The target is an ATPase with chaperone activity from Burkholderiales.

Target sequence: MADSQIDVPPSFVALYLPPGRLKPTLPREALIARHEFCEDLANLLVETARETIFRLGIAEIDVLERCERGLHLGDPPPVSREEGRWVVRRLAELMGWEDPGPLPVGGRTDEAAAGDLPRTPG

Starting nanobody sequence: QVQLQESGGGLVQPGSSLRLSCAASGFNIDRLFMHWVRQAPGKGPEWVSSIIAKLGIINYATSVKGRFSISRDNPSKTLYLQMNSLRPEDSAVYYCARGLPFLIEELLRDFAYRGQGTQVTVSS

All structures and binding effects described here are computed, not measured.

The first design substitutes L to Q at position 100, in the binder's CDR3, where L100 packs against the target's T48, T52 and C67. Predicted affinity decreases, so the starting nanobody remains the incumbent. No reliable pose emerges, but a polar amide may be a poor replacement for leucine against threonine methyl groups and a cysteine.

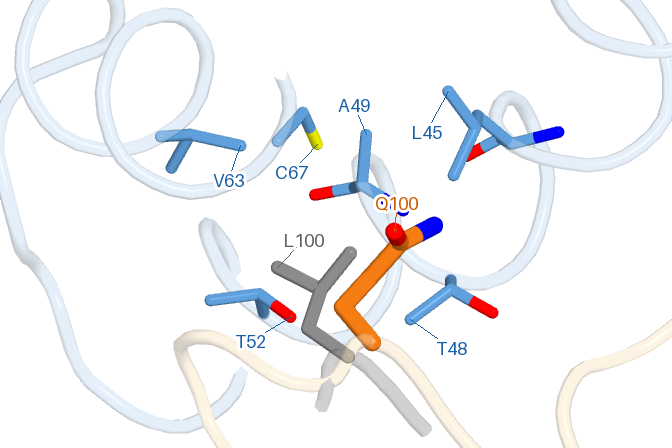
L (gray) to Q (orange) at position 100, overlaid on the earlier pose, with target residues including T48, T52 and C67 in blue. Here and below, any dashes link polar atoms that lie close in one sampled model; the discussion ignores those that don't recur across predictions.

The next design combines F to Y at position 33, E to Q at 105 and D to R at 110. In CDR1, F33 touches target L45; in CDR3, E105 has no stable partner and D110 forms a salt bridge with target R55. The set is predicted to impair binding. Its placement is uncertain, though repulsion between the new arginine and R55 could contribute.

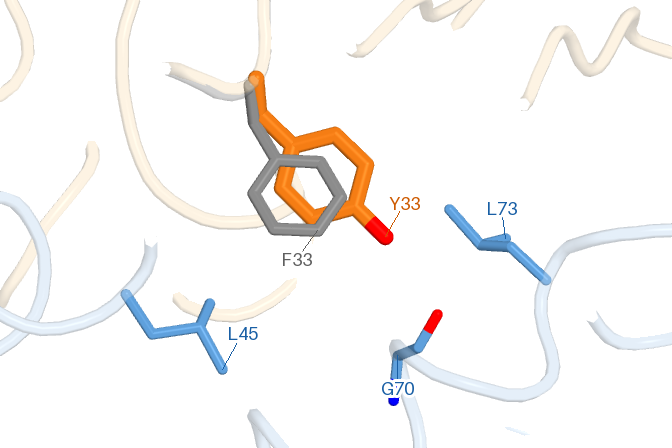
F to Y at position 33, overlaid on the earlier pose beside target L45, G70 and L73.

F to W at position 33 comes with G to P at 99 and F to Y at 102. The binder's F33 meets target L45, G99 grazes T48, and F102 lies against R69, G70 and L73. Predicted affinity falls, and no dependable complex is modelled. Larger rings or a proline constraining CDR3 might be responsible, but their effects cannot be separated.

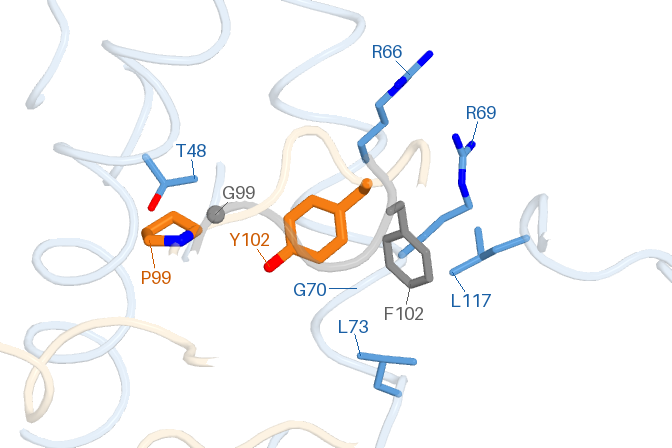
F to Y at position 102 and G to P at 99, overlaid on the earlier pose near target T48, R69, G70 and L73.

Another design pairs I to T at position 58 with P to A at 101. The binder's I58, in CDR2, makes no lasting contact, while P101 rests on target G70. Together they are predicted to impair binding. With no trustworthy pose, the cause stays open.

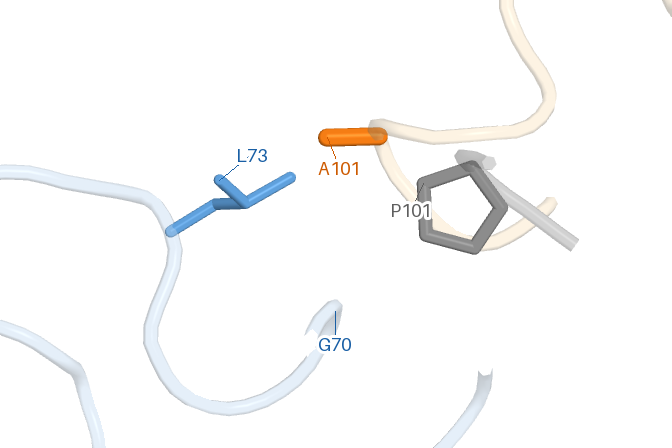
P to A at position 101, with target G70 and L73.

L to S at position 100 is tried with E to F at 106. In the incumbent, L100 contacts target T48, T52 and C67, and E106 contacts L56. Predicted affinity is about the same, and the incumbent stays. S100 keeps only T48, and F106 still meets L56; binder F102 loses target L73, and L103 loses R66. An aromatic ring against L56 may offset the lost packing.

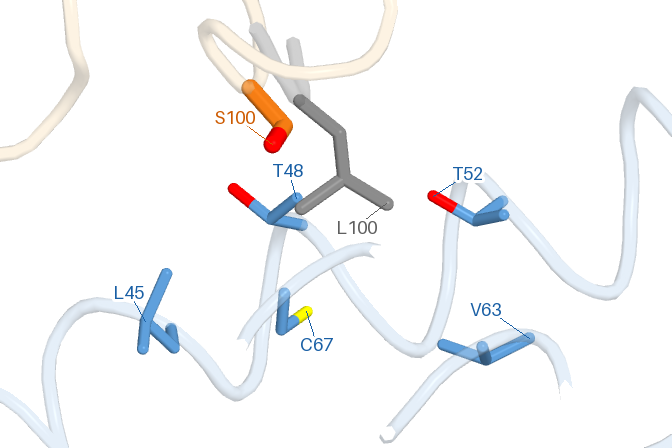
L to S at position 100, with target T48, T52 and C67.

Next come P to Y at position 101 and Y to R at 113, whose original residues lean on target G70 and R55, respectively. This pair lowers predicted affinity. The new contacts are unresolved, but tyrosine could crowd the helix at G70, and arginine would bring a like charge toward R55.

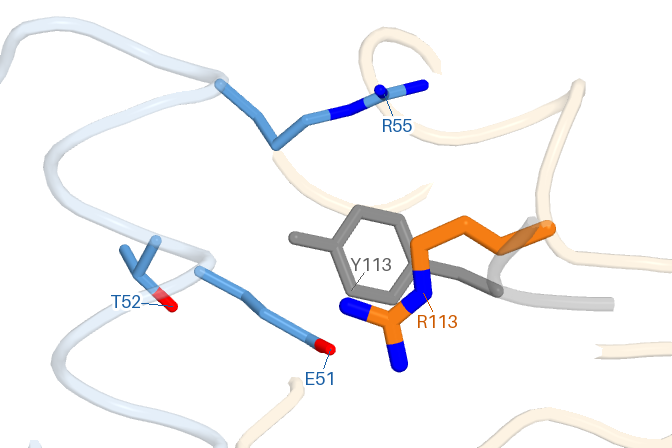
Y to R at position 113, overlaid on the earlier pose beside target E51, T52 and R55.

R to K at position 31 joins L to F at 100 and D to R at 110. Binder R31 packs against target L44, L100 against T48, T52 and C67, and D110 pairs with R55. The design is predicted to impair binding and has no settled pose. Charge reversal at 110 is again a suspect, as is the bulk of phenylalanine at 100.

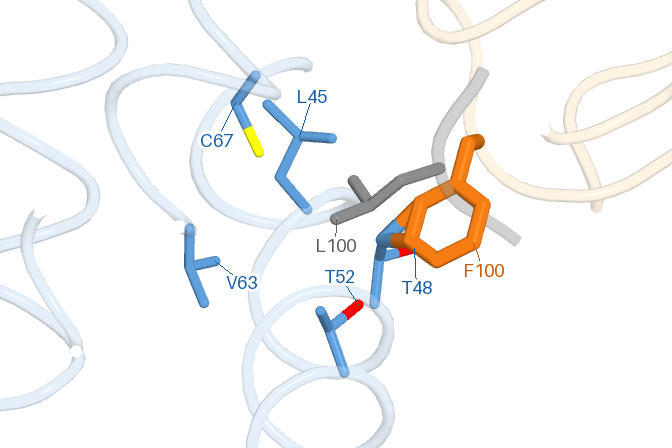
L to F at position 100, among target L45, T48, T52, V63 and C67.

The following design makes L to D at position 32 and G to L at 99. Both original residues brush target T48, and L32 also brushes E47. Predicted affinity hardly moves, so neither is kept. D32 has no steady partner, and L99 still only grazes T48. Binder F33 gains target L41 while R98 loses its salt bridge to E51, changes that may cancel.

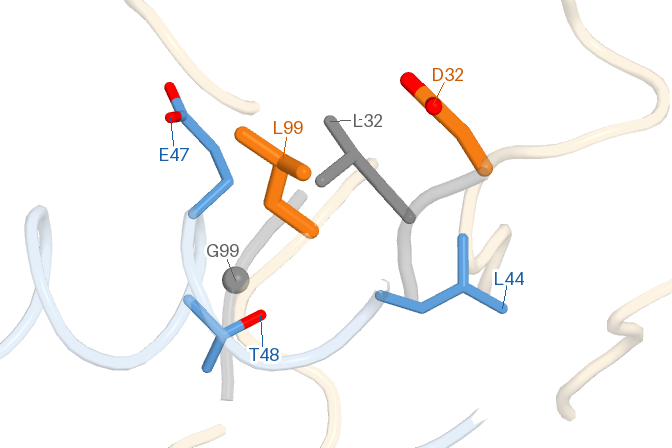
G to L at position 99 and L to D at 32, with target L44, E47 and T48.

L to S at position 100 now appears alone, replacing the side chain that meets target T48, T52 and C67. Predicted affinity decreases, with no reliable pose. Serine is probably too small and polar for this patch, which suggests that F106 compensates for it in the earlier pairing.

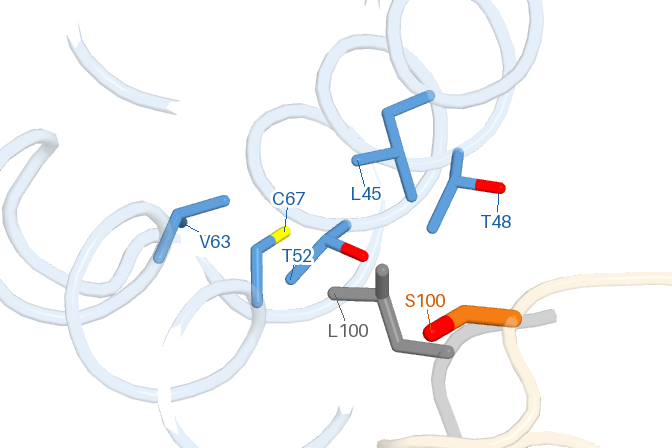
L to S at position 100, surrounded by target L45, T48, T52, V63 and C67.

P to G at position 101 removes the ring that sits on target G70. Predicted binding is essentially unchanged, and the incumbent stands. G101 makes no stable contact, so the proline's packing appears dispensable in this setting.

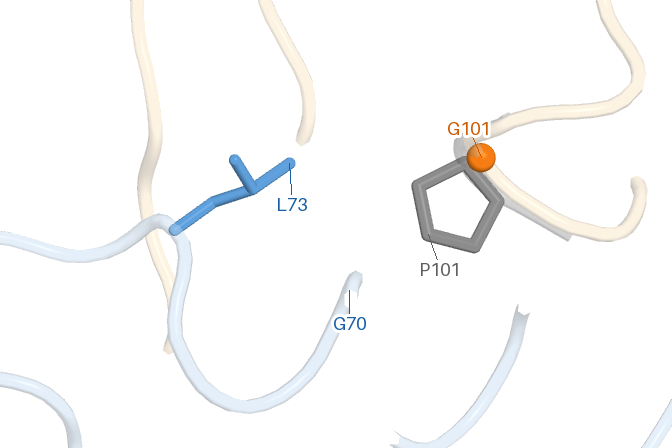
P to G at position 101, near target G70 and L73.

L to S at position 100 is then combined with F to I at 102. The leucine contacts target T48, T52 and C67, and the phenylalanine R69, G70 and L73. The combination is predicted to impair binding, and its geometry is uncertain. Serine alone is already unfavorable, so this says little about isoleucine at 102.

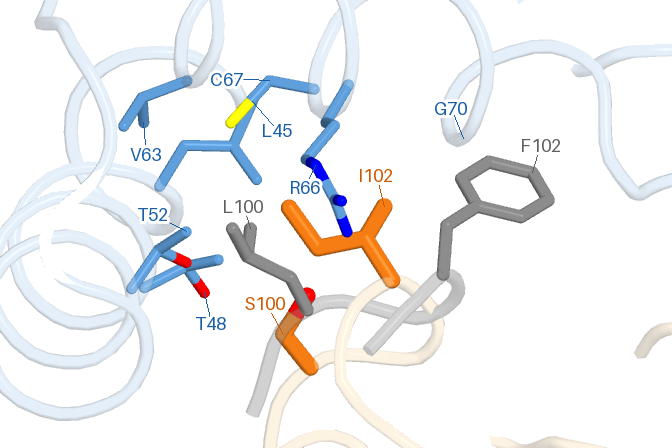
F to I at position 102 and L to S at 100, with target T48, T52, C67 and G70.

A further design carries L to Q at position 32, I to L at 57 and L to I at 100. Binder L32 skims target E47 and T48, I57 in CDR2 touches P78, and L100 meets T48, T52 and C67. Predicted affinity increases, and this design becomes the incumbent. Q32 lightly touches target E51, L57 adds F37 to P78, and I100 keeps leucine's partners while adding R66. Reshaping hydrophobic side chains may improve the fit, although no single substitution can be credited.

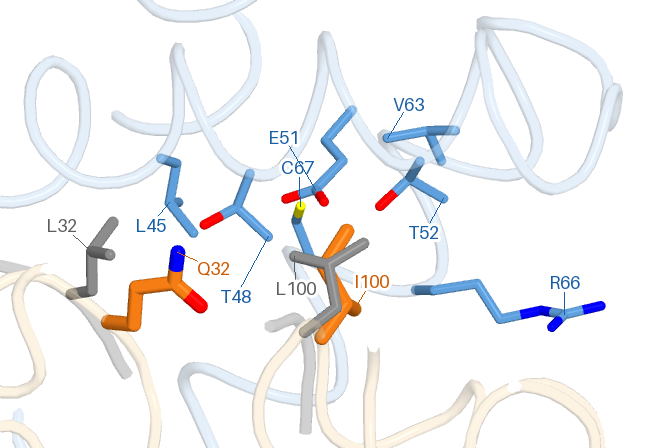
L to I at position 100 and L to Q at 32, with target T48, E51, T52, R66 and C67.

On this background come I to D at position 100 and F to V at 102. I100 packs against target T48, T52, R66 and C67, and F102 now against R66, R69 and L73. Predicted affinity drops sharply. There is no credible pose to inspect, but burying a carboxylate where isoleucine sat is likely costly, and the valine may also contribute.

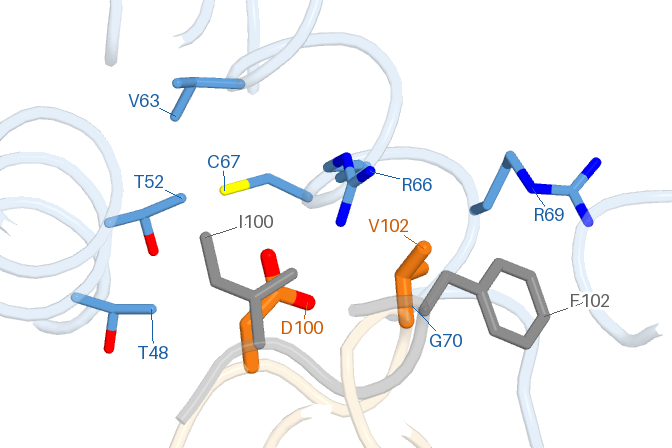
F to V at position 102 and I to D at 100, with target T48, T52, R66, C67 and R69.

I to L at position 52 changes a CDR2 residue that only just reaches target L44. This lone substitution is predicted to improve binding greatly and is carried forward. L52 now packs against L44, probably because leucine's branch lies farther from the backbone and puts more bulk within reach. Elsewhere, binder Y113 gains target L56, while L57 loses F37 and E106 loses L56.

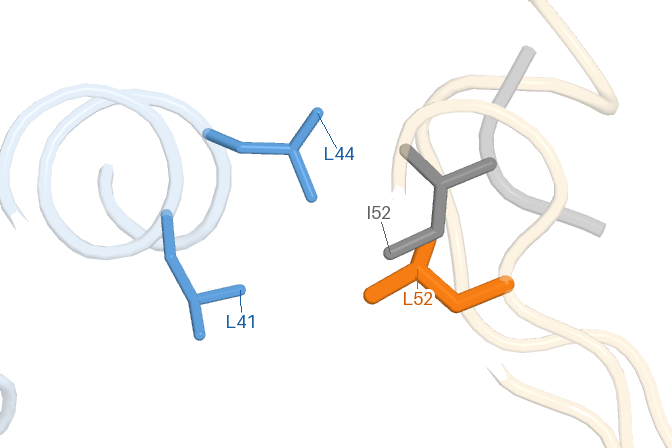
I to L at position 52, beside target L41 and L44.

R to W at position 31 is tested with L to Q at 55 and R to N at 98. In the incumbent, R31 touches target L44, L55 touches F37 and L41, and R98 forms a salt bridge with E51. A large decrease in predicted affinity follows, leaving the incumbent in place. The pose is unresolved, but the design plausibly sacrifices both hydrophobic packing and a charge pair.

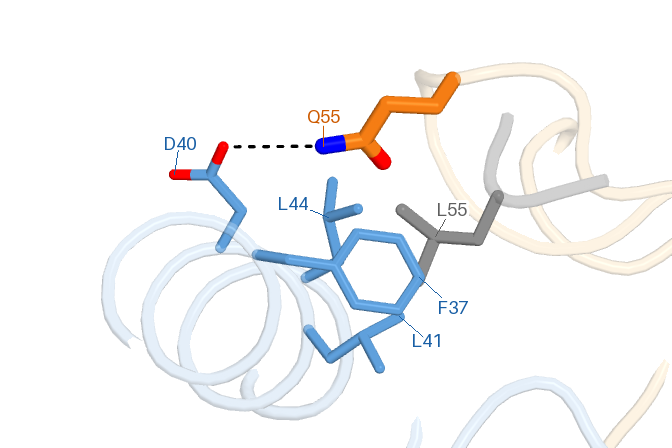
L to Q at position 55, with target F37, D40, L41 and L44.

L to I at position 57, a return to the starting residue, accompanies F to G at 102. L57 currently meets target L71, L73, G74 and P78; F102 lies against R66, R69 and P118 and makes a backbone hydrogen bond to R66. Predicted affinity increases greatly, making this the incumbent. I57 contacts target F37 and P78, G102 keeps the hydrogen bond, and the pose shifts. Binder Q32 gains target T48 and F33 gains L41 and L71, while I100 loses T52 and R66 and P101 loses L73. Removing the ring may let CDR1 settle closer, though neither substitution is tested alone.

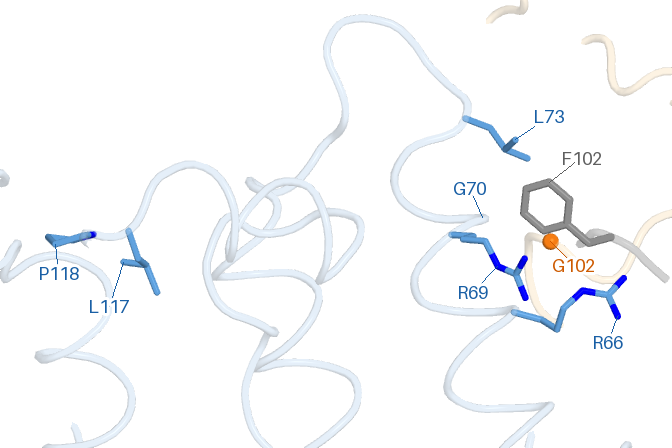
F to G at position 102, with target R66, R69, G70, L73 and P118.

This design is the best overall, with predicted binding far better than the start's. It retains L to Q at position 32, I to L at 52, L to I at 100 and F to G at 102.

Final sequence: QVQLQESGGGLVQPGSSLRLSCAASGFNIDRQFMHWVRQAPGKGPEWVSSILAKLGIINYATSVKGRFSISRDNPSKTLYLQMNSLRPEDSAVYYCARGIPGLIEELLRDFAYRGQGTQVTVSS

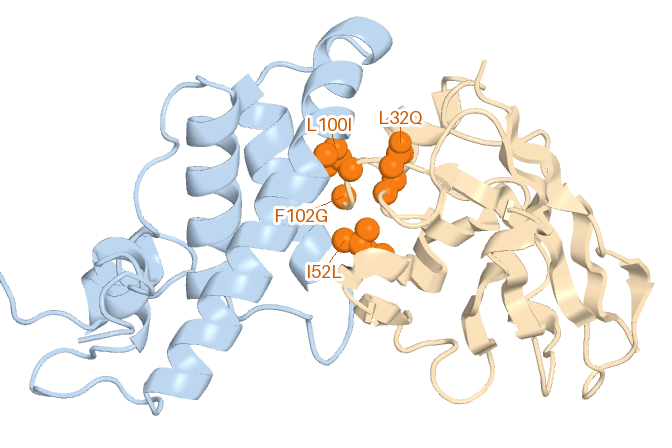
The final complex, with the target pale blue, the binder pale orange and side chains that differ from the start as orange spheres.

The predictions favor a binder that covers the target's nonpolar helical surface with well-fitted hydrophobic side chains. In the final model, binder F33 meets target L41, L45 and L71; L55 meets F37, D40, L41 and L44; I57 meets F37 and P78; and I100 meets T48, A49 and C67. Leucine at binder position 52 is the clearest individual gain, although its packing against L44 is not among the final contacts. Position 100 favors a branched aliphatic residue. At 102, glycine preserves the backbone hydrogen bond to target R66 and is favored at least alongside I57.

Complementary charges flank this packing: binder R98 pairs with target E51, E106 with R66, and D110 with R55, while the ring of binder Y113 lies against E51, R55 and L56. The predictions argue against polar or charged residues at position 100. More tentatively, because the evidence comes from combined substitutions, they also discourage arginine at 110 or 113, a polar residue at 55, and loss of the positive charge at 98.